# Interface variants of a minibinder against a CdiI immunity protein

The target is a CdiI immunity protein domain-containing protein from Alcaligenaceae.

Target sequence: MHEDYPRLDELVGGYLNLDFDIIFITTNIEDVVEIFVTRTPIEGLHQLMHEIADFELKYAGCLEEAFYKTFDPDIYFDDVPCFLDMVKEKVQKQLDV

Starting minibinder sequence: SEEIIISDGPGIRKKKDDFTNVKKNNRALRNLLRRIETFGKHADTPPEDGEFYRIAKLVLKEFLPDYEKVPGIDQDLIKQGREALAQ

Here is the predicted structure of the unmutated complex.
Amino acid sequence: MHEDYPRLDELVGGYLNLDFDIIFITTNIEDVVEIFVTRTPIEGLHQLMHEIADFELKYAGCLEEAFYKTFDPDIYFDDVPCFLDMVKEKVQKQLDV
Amino acid sequence: SEEIIISDGPGIRKKKDDFTNVKKNNRALRNLLRRIETFGKHADTPPEDGEFYRIAKLVLKEFLPDYEKVPGIDQDLIKQGREALAQ
Repeated sequence: MHEDYPRLDELVGGYLNLDFDIIFITTNIEDVVEIFVTRTPIEGLHQLMHEIADFELKYAGCLEEAFYKTFDPDIYFDDVPCFLDMVKEKVQKQLDV
Repeated sequence: SEEIIISDGPGIRKKKDDFTNVKKNNRALRNLLRRIETFGKHADTPPEDGEFYRIAKLVLKEFLPDYEKVPGIDQDLIKQGREALAQ
């Protein structure tokens, strides 16, 4: 678990764990993000949005390398910037509900 | 670490050799336990979270013996796994 990015670590490490496909009955990473976001209280959603923005600013220019070093995920992400953009989109949609 | 993408058919892209690295096995077990704890607190709200909980416990029951065999595995995580299955 990473102290600077606890909400993002919960998604990337906790929800998108090695067995996520079996647990959540889906092979689609976007479905798991939706499950996480819809179960995250509003304060956690604001924190997650802030964490992603901070991470992207701090590691501009080396985002993907920093992502793997920071979170050490169990799965491979095809495009880390696109993944983070998708998460922010789902968080914003949930906040607008 | 080297990562392999399995994108055709129903396969999921997962890191190769995760089971041979004690650090990765500790993290995988810890993450599984985090999911069991989280969904155990949901009390079937929404109803599908009860199913996520049940499946996560089945995965734990299936693989805990394999985790126990990993040299250097975090024994506190093994203890937590046994306690989760005892509930």

All structures and binding changes described here are computational predictions, and none has been measured.

## Polar residues of the two helices

Step 1 makes the replacement R27W in helix 1 of the starting design, which serves as the reference until a variant outranks it. Binder R27 forms a salt bridge with target D9 and hydrogen bonds to the backbone of target F71 and D72. Relative to the reference, R27W is predicted to weaken the association greatly. The variant cannot be placed reliably on the target, so it is unclear whether the lost polar contacts or the bulky indole is responsible.

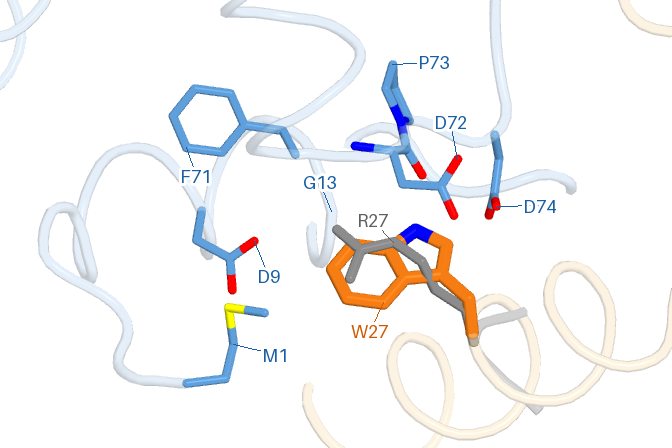
R27W near target D9, F71 and D72, with the old side chain in gray, the new one in orange and target residues in blue. Here and below, any dashes link polar atoms that lie close in one sampled model; the description keeps to bonds found in a majority of the models.

Step 2 introduces E48Y in helix 2, where the glutamate pairs with target R39. The predicted consequence is weakened binding. No dependable bound structure emerges, but a neutral tyrosine cannot form a salt bridge, which may explain the cost.

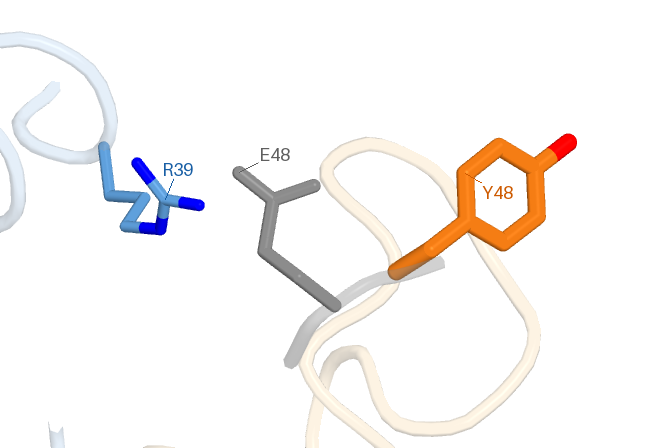
E48Y beside target R39, with the variant laid onto the earlier design's pose.

Step 3 combines N31A and R34G in helix 1. Binder N31 hydrogen bonds to the backbone of target G13 and rests against target G14, while binder R34 pairs with target E10. This form of the binder is expected to grip the target far less tightly. Its position on the target is uncertain. Both polar groups are gone and glycine tends to destabilize helices, so either replacement could contribute.

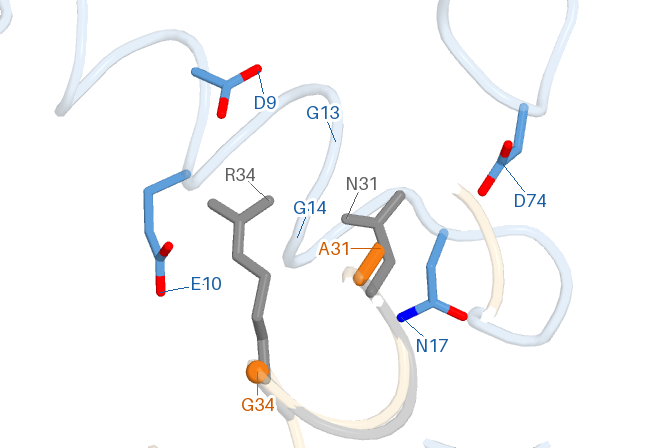
N31A and R34G laid onto the earlier design's pose, near target E10, G13 and G14.

Step 4 makes R35L in helix 1. The arginine forms a salt bridge with target E10, hydrogen bonds to the backbone of target G14 and lies against target Y15. The prediction is greatly improved binding, and this variant becomes the reference. Binder L35 nestles among target Y15, I23 and F24, while binder P46 loses contact with target R39. Covering this hydrophobic patch with a nonpolar side chain is probably worth more than the polar bonds given up.

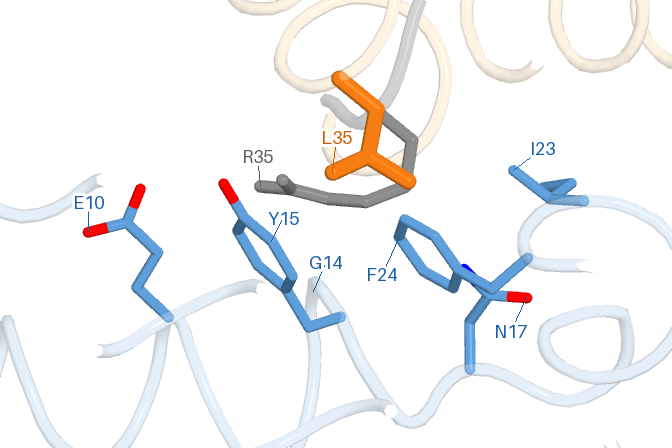
R35L among target E10, G14, Y15, I23 and F24.

## Around target F24 and R39

Step 5 introduces F52Y in helix 2, where the phenylalanine touches target I23, F24 and I35. The model expects binding to hold, so the reference keeps its phenylalanine. Tyrosine meets the same residues, suggesting that the ring does the work and the hydroxyl adds little.

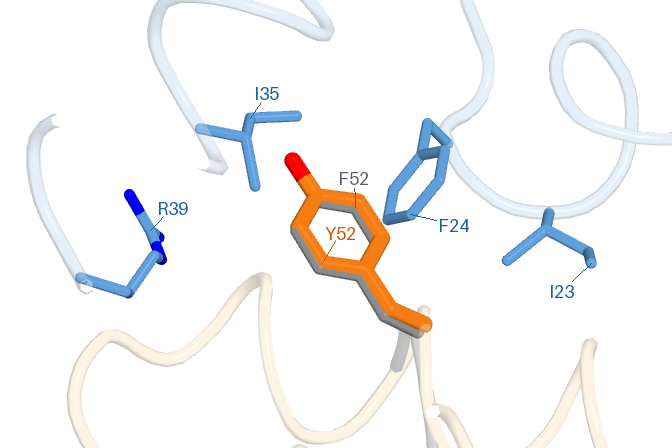
F52Y with target I23, F24, I35 and R39.

Step 6 exchanges the same ring for a branched aliphatic side chain. Applied to the reference, F52I is predicted to be neutral for binding, and it is not retained. Binder I52 reaches only target F24, but binder F39 gains contact with target I35 and R39. That gain may offset the smaller side chain, and position 52 does not appear to need an aromatic ring.

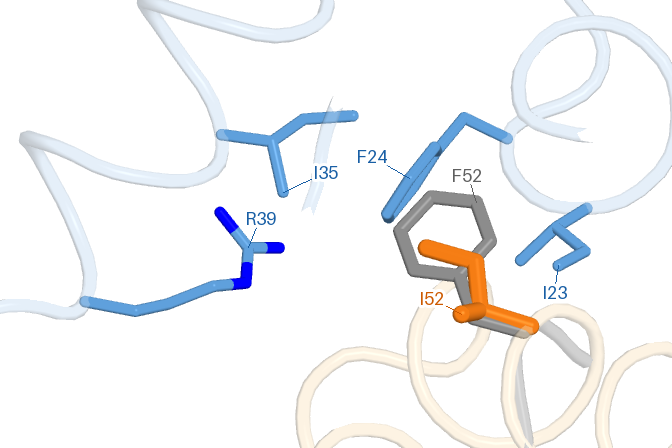
F52I with target I23, F24, I35 and R39.

Step 7 pairs R34N in helix 1 with D49Y in helix 2. In the current reference, binder R34 rests against target E10, and binder D49 lies along target R39 in a salt bridge. The pair does not appreciably alter the modelled association, and the reference stays. Binder N34 has no stable partner, binder Y49 still touches target R39, and binder E48 and H42 lose their contacts with that arginine. New packing may compensate, as binder T38 meets target R39 and binder F39 meets target I35.

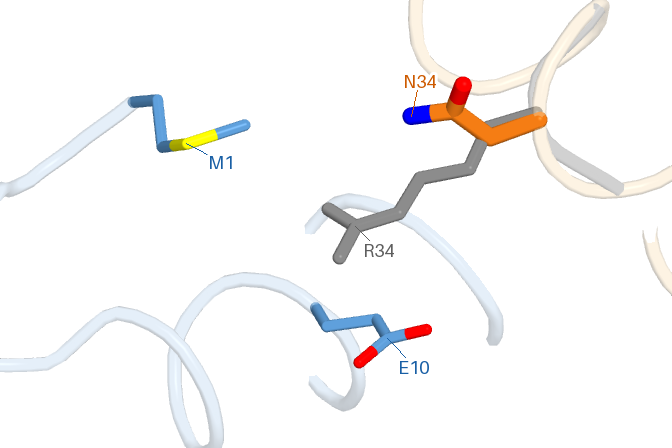
R34N with target M1 and E10.

Step 8 makes F39D in helix 1, where the ring sits against target Y15 and F24. The computed consequence is much weaker binding. The binder shifts, and its D39 forms a hydrogen bond to target Y15 and a salt bridge with target R39, which no longer pairs with binder E48. The new polar bonds probably cannot repay the loss of hydrophobic cover and the cost of removing water from a carboxylate.

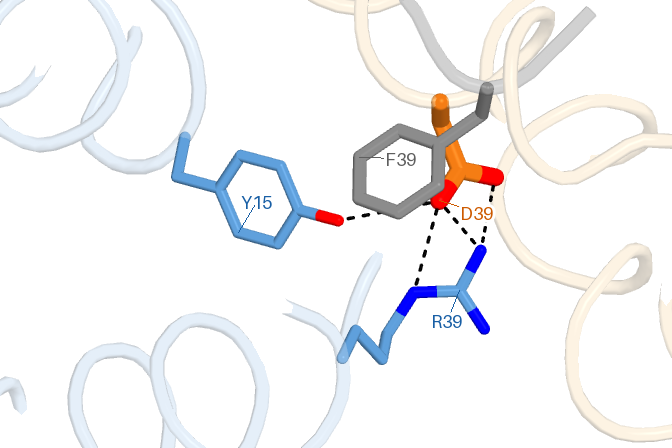
F39D with target Y15 and R39, the old binder laid onto the new pose.

## The N-terminal loop and the helical face

Step 9 places I6N and G11R in the binder's N-terminal loop, at positions with no persistent target contact. This form is predicted to grip the target about as tightly as the reference, and it is not kept. Neither new side chain engages the target steadily, which likely explains the lack of effect.

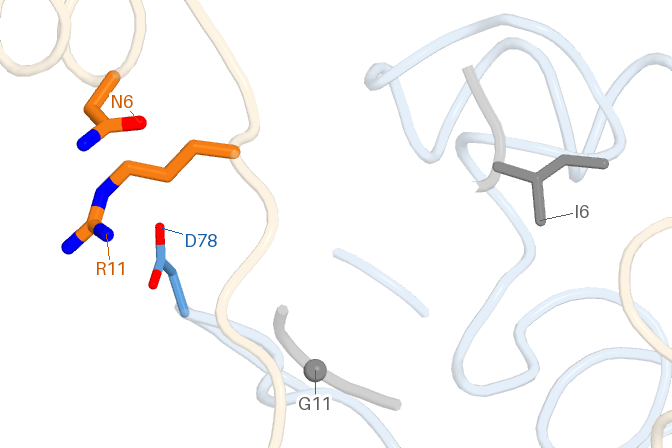
G11R and I6N with target D78, the old binder laid onto the new pose.

Step 10 combines N31S and F39W in helix 1. Binder N31 lies over target G13 and G14, bonding to the backbone of the former, and binder F39 touches target Y15 and F24. Predicted binding is weakened relative to the reference. In a shifted pose, binder S31 keeps the backbone bond, touches target N17 and bonds to target D74. Binder W39 bonds to target Y15 and also reaches target I23. The new contacts do not explain the decline. The shift may matter, as binder R27 loses its bond to the backbone of target D72, but neither replacement can be blamed alone.

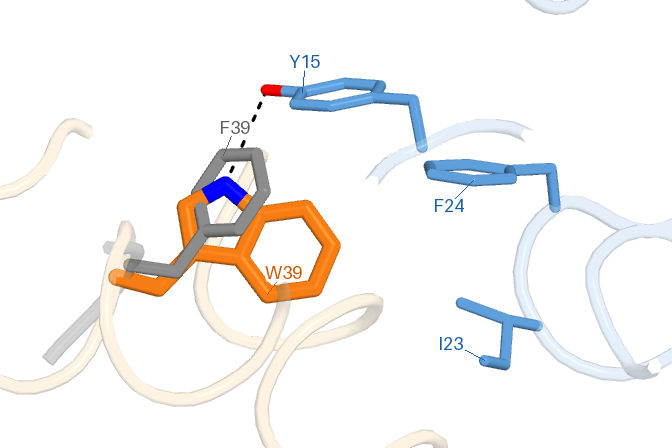
F39W with target Y15, I23 and F24, the old binder laid onto the new pose.

Step 11 joins P46D, in the loop between the helices, with I55Q in helix 2. The proline only grazes target R39, and the isoleucine lies against target I22, I23 and I25. The model expects binding to rise sharply, and both replacements join R35L in the reference. Binder Q55 keeps that packing and adds a hydrogen bond to the backbone of target I22, whereas binder D46 remains marginal. Binder F39 also gains contact with target I35 and R39. Glutamine plausibly helps by packing with its methylene groups while its amide satisfies the backbone, although its effect is not separated from that of P46D.

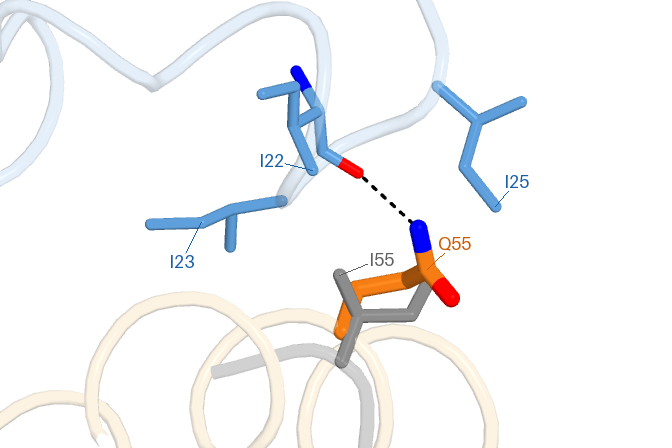
I55Q with target I22, I23 and I25.

Step 12 makes E51L and A56I in helix 2, where the old residues touch target I25 and I23, respectively. Together they are predicted to be neutral for binding, and neither is carried forward. Each keeps its partner, while binder L35 loses contact with target F24. The added hydrophobicity apparently finds little more to cover.

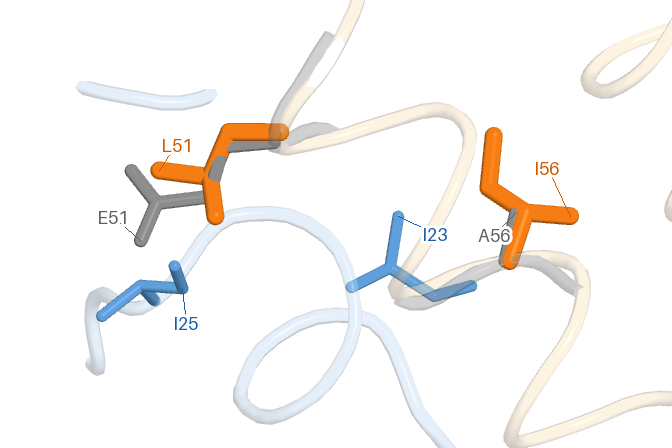
E51L and A56I with target I23 and I25.

Step 13 combines L35E in helix 1 with A56L in helix 2. Binder L35 contacts target Y15 and F24, and binder A56 contacts target I23. Relative to the reference, the pair greatly weakens the predicted association. Binder E35 still touches target Y15 and bonds to its backbone, but leaves target F24. Binder L56 stays on target I23, while binder Q55 loses its backbone bond and binder V59 leaves target I22. A charge beside the hydrophobic patch is a likely cause, consistent with step 4, though crowding by the new leucine may contribute.

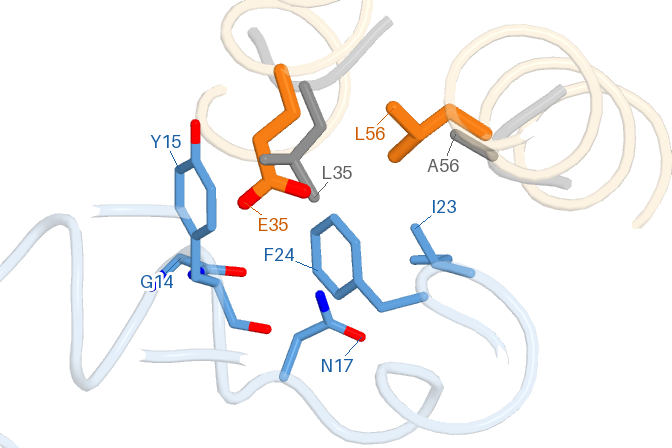
L35E and A56L near target Y15, I23 and F24.

## Around target D9, D19 and D72

Step 14 introduces K24R in helix 1, where the lysine only brushes target D72 and D74. The expected consequence is preserved binding, and the lysine stays. Binder R24 forms salt bridges with both aspartates, and binder R27 gains one with target D72. These bring no evident benefit, perhaps because water competes well for the charges.

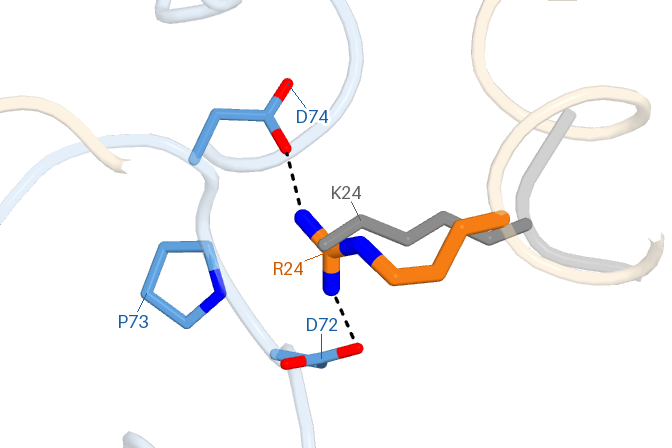
K24R with target D72, P73 and D74.

Step 15 makes D17R in the N-terminal loop, where the binder's aspartate lies close to target D19. The D17R form is predicted to grip the target more tightly, and it becomes the reference. Binder R17 pairs with target D19 and rests on target L18, and binder R13 gains a salt bridge with target D78. The improvement probably comes from turning a repulsion between like charges into an attraction.

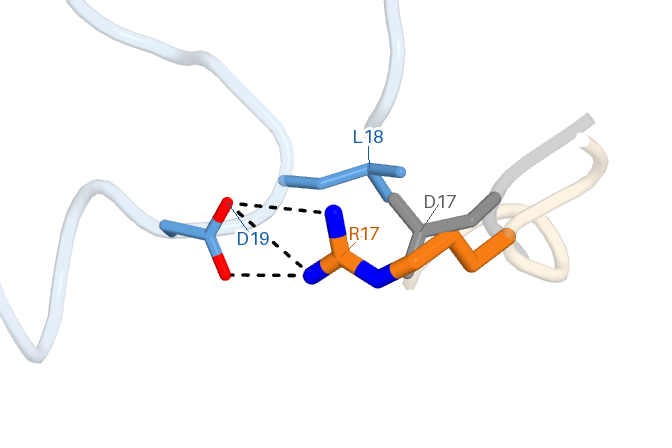
D17R with target L18 and D19.

Step 16 pairs I12V in the same loop with R27Y in helix 1. Binder I12 touches target F20 and T27, and binder R27 engages target D9 and the backbone of target F71 and D72. Predicted binding is essentially unchanged, so the reference stands. Binder V12 contacts target F20, I29 and I75. Binder Y27 lies against target M1, D9 and G13 and hydrogen bonds to that aspartate. Elsewhere, binder K24 gains a salt bridge with target D74, while binder R13 loses its own with target D78. Arginine is thus replaceable at position 27 in this setting. Tyrosine may fit where tryptophan did not because it is smaller and offers a hydroxyl, but the two variants also differ elsewhere.

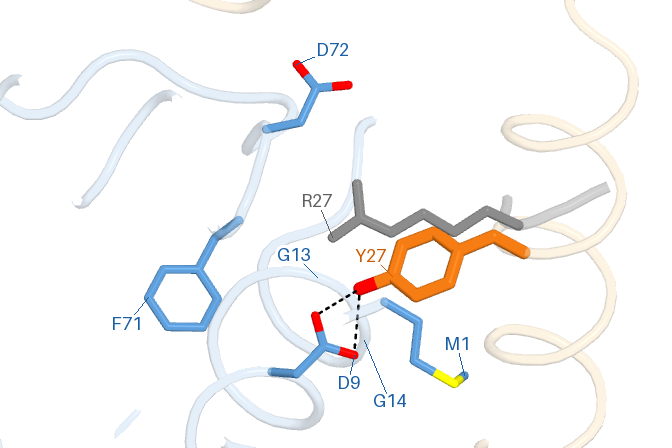
R27Y near target M1, D9, G13, F71 and D72.

## The whole interface

The best-ranked design carries D17R, R35L, P46D and I55Q. Its interface is modelled with confidence, and its predicted binding is far better than that of the starting design.

Final sequence: SEEIIISDGPGIRKKKRDFTNVKKNNRALRNLLRLIETFGKHADTDPEDGEFYRQAKLVLKEFLPDYEKVPGIDQDLIKQGREALAQ

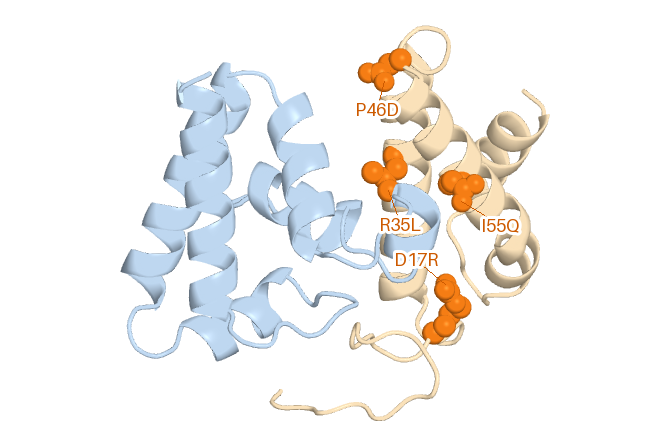
The final complex, with the target in pale blue, the binder in pale orange and side chains that differ from the start as orange spheres.

The predictions favor nonpolar cover for target Y15, I23, F24 and I35. On the binder, this means leucine at position 35, phenylalanine at 39 and an aromatic or branched hydrophobe at 52, flanked by A56 and V59. Glutamine at 55, tested only alongside aspartate at 46, combines packing with a bond to the target backbone, as does asparagine at 31.

Around this core, the predictions favor complementary charge: binder R17 facing target D19, binder R27 facing target D9, and binder E48 and D49 facing target R39. Tyrosine is tolerated at binder positions 27 and 49 in the combinations tried. The model disfavors charge at binder positions 35 and 39, aspartate at 17, tryptophan at 27 and tyrosine at 48, as well as N31A with R34G and N31S with F39W. Extra hydrophobic bulk at 51 and 56, or extra salt bridges from 24, brings no predicted gain.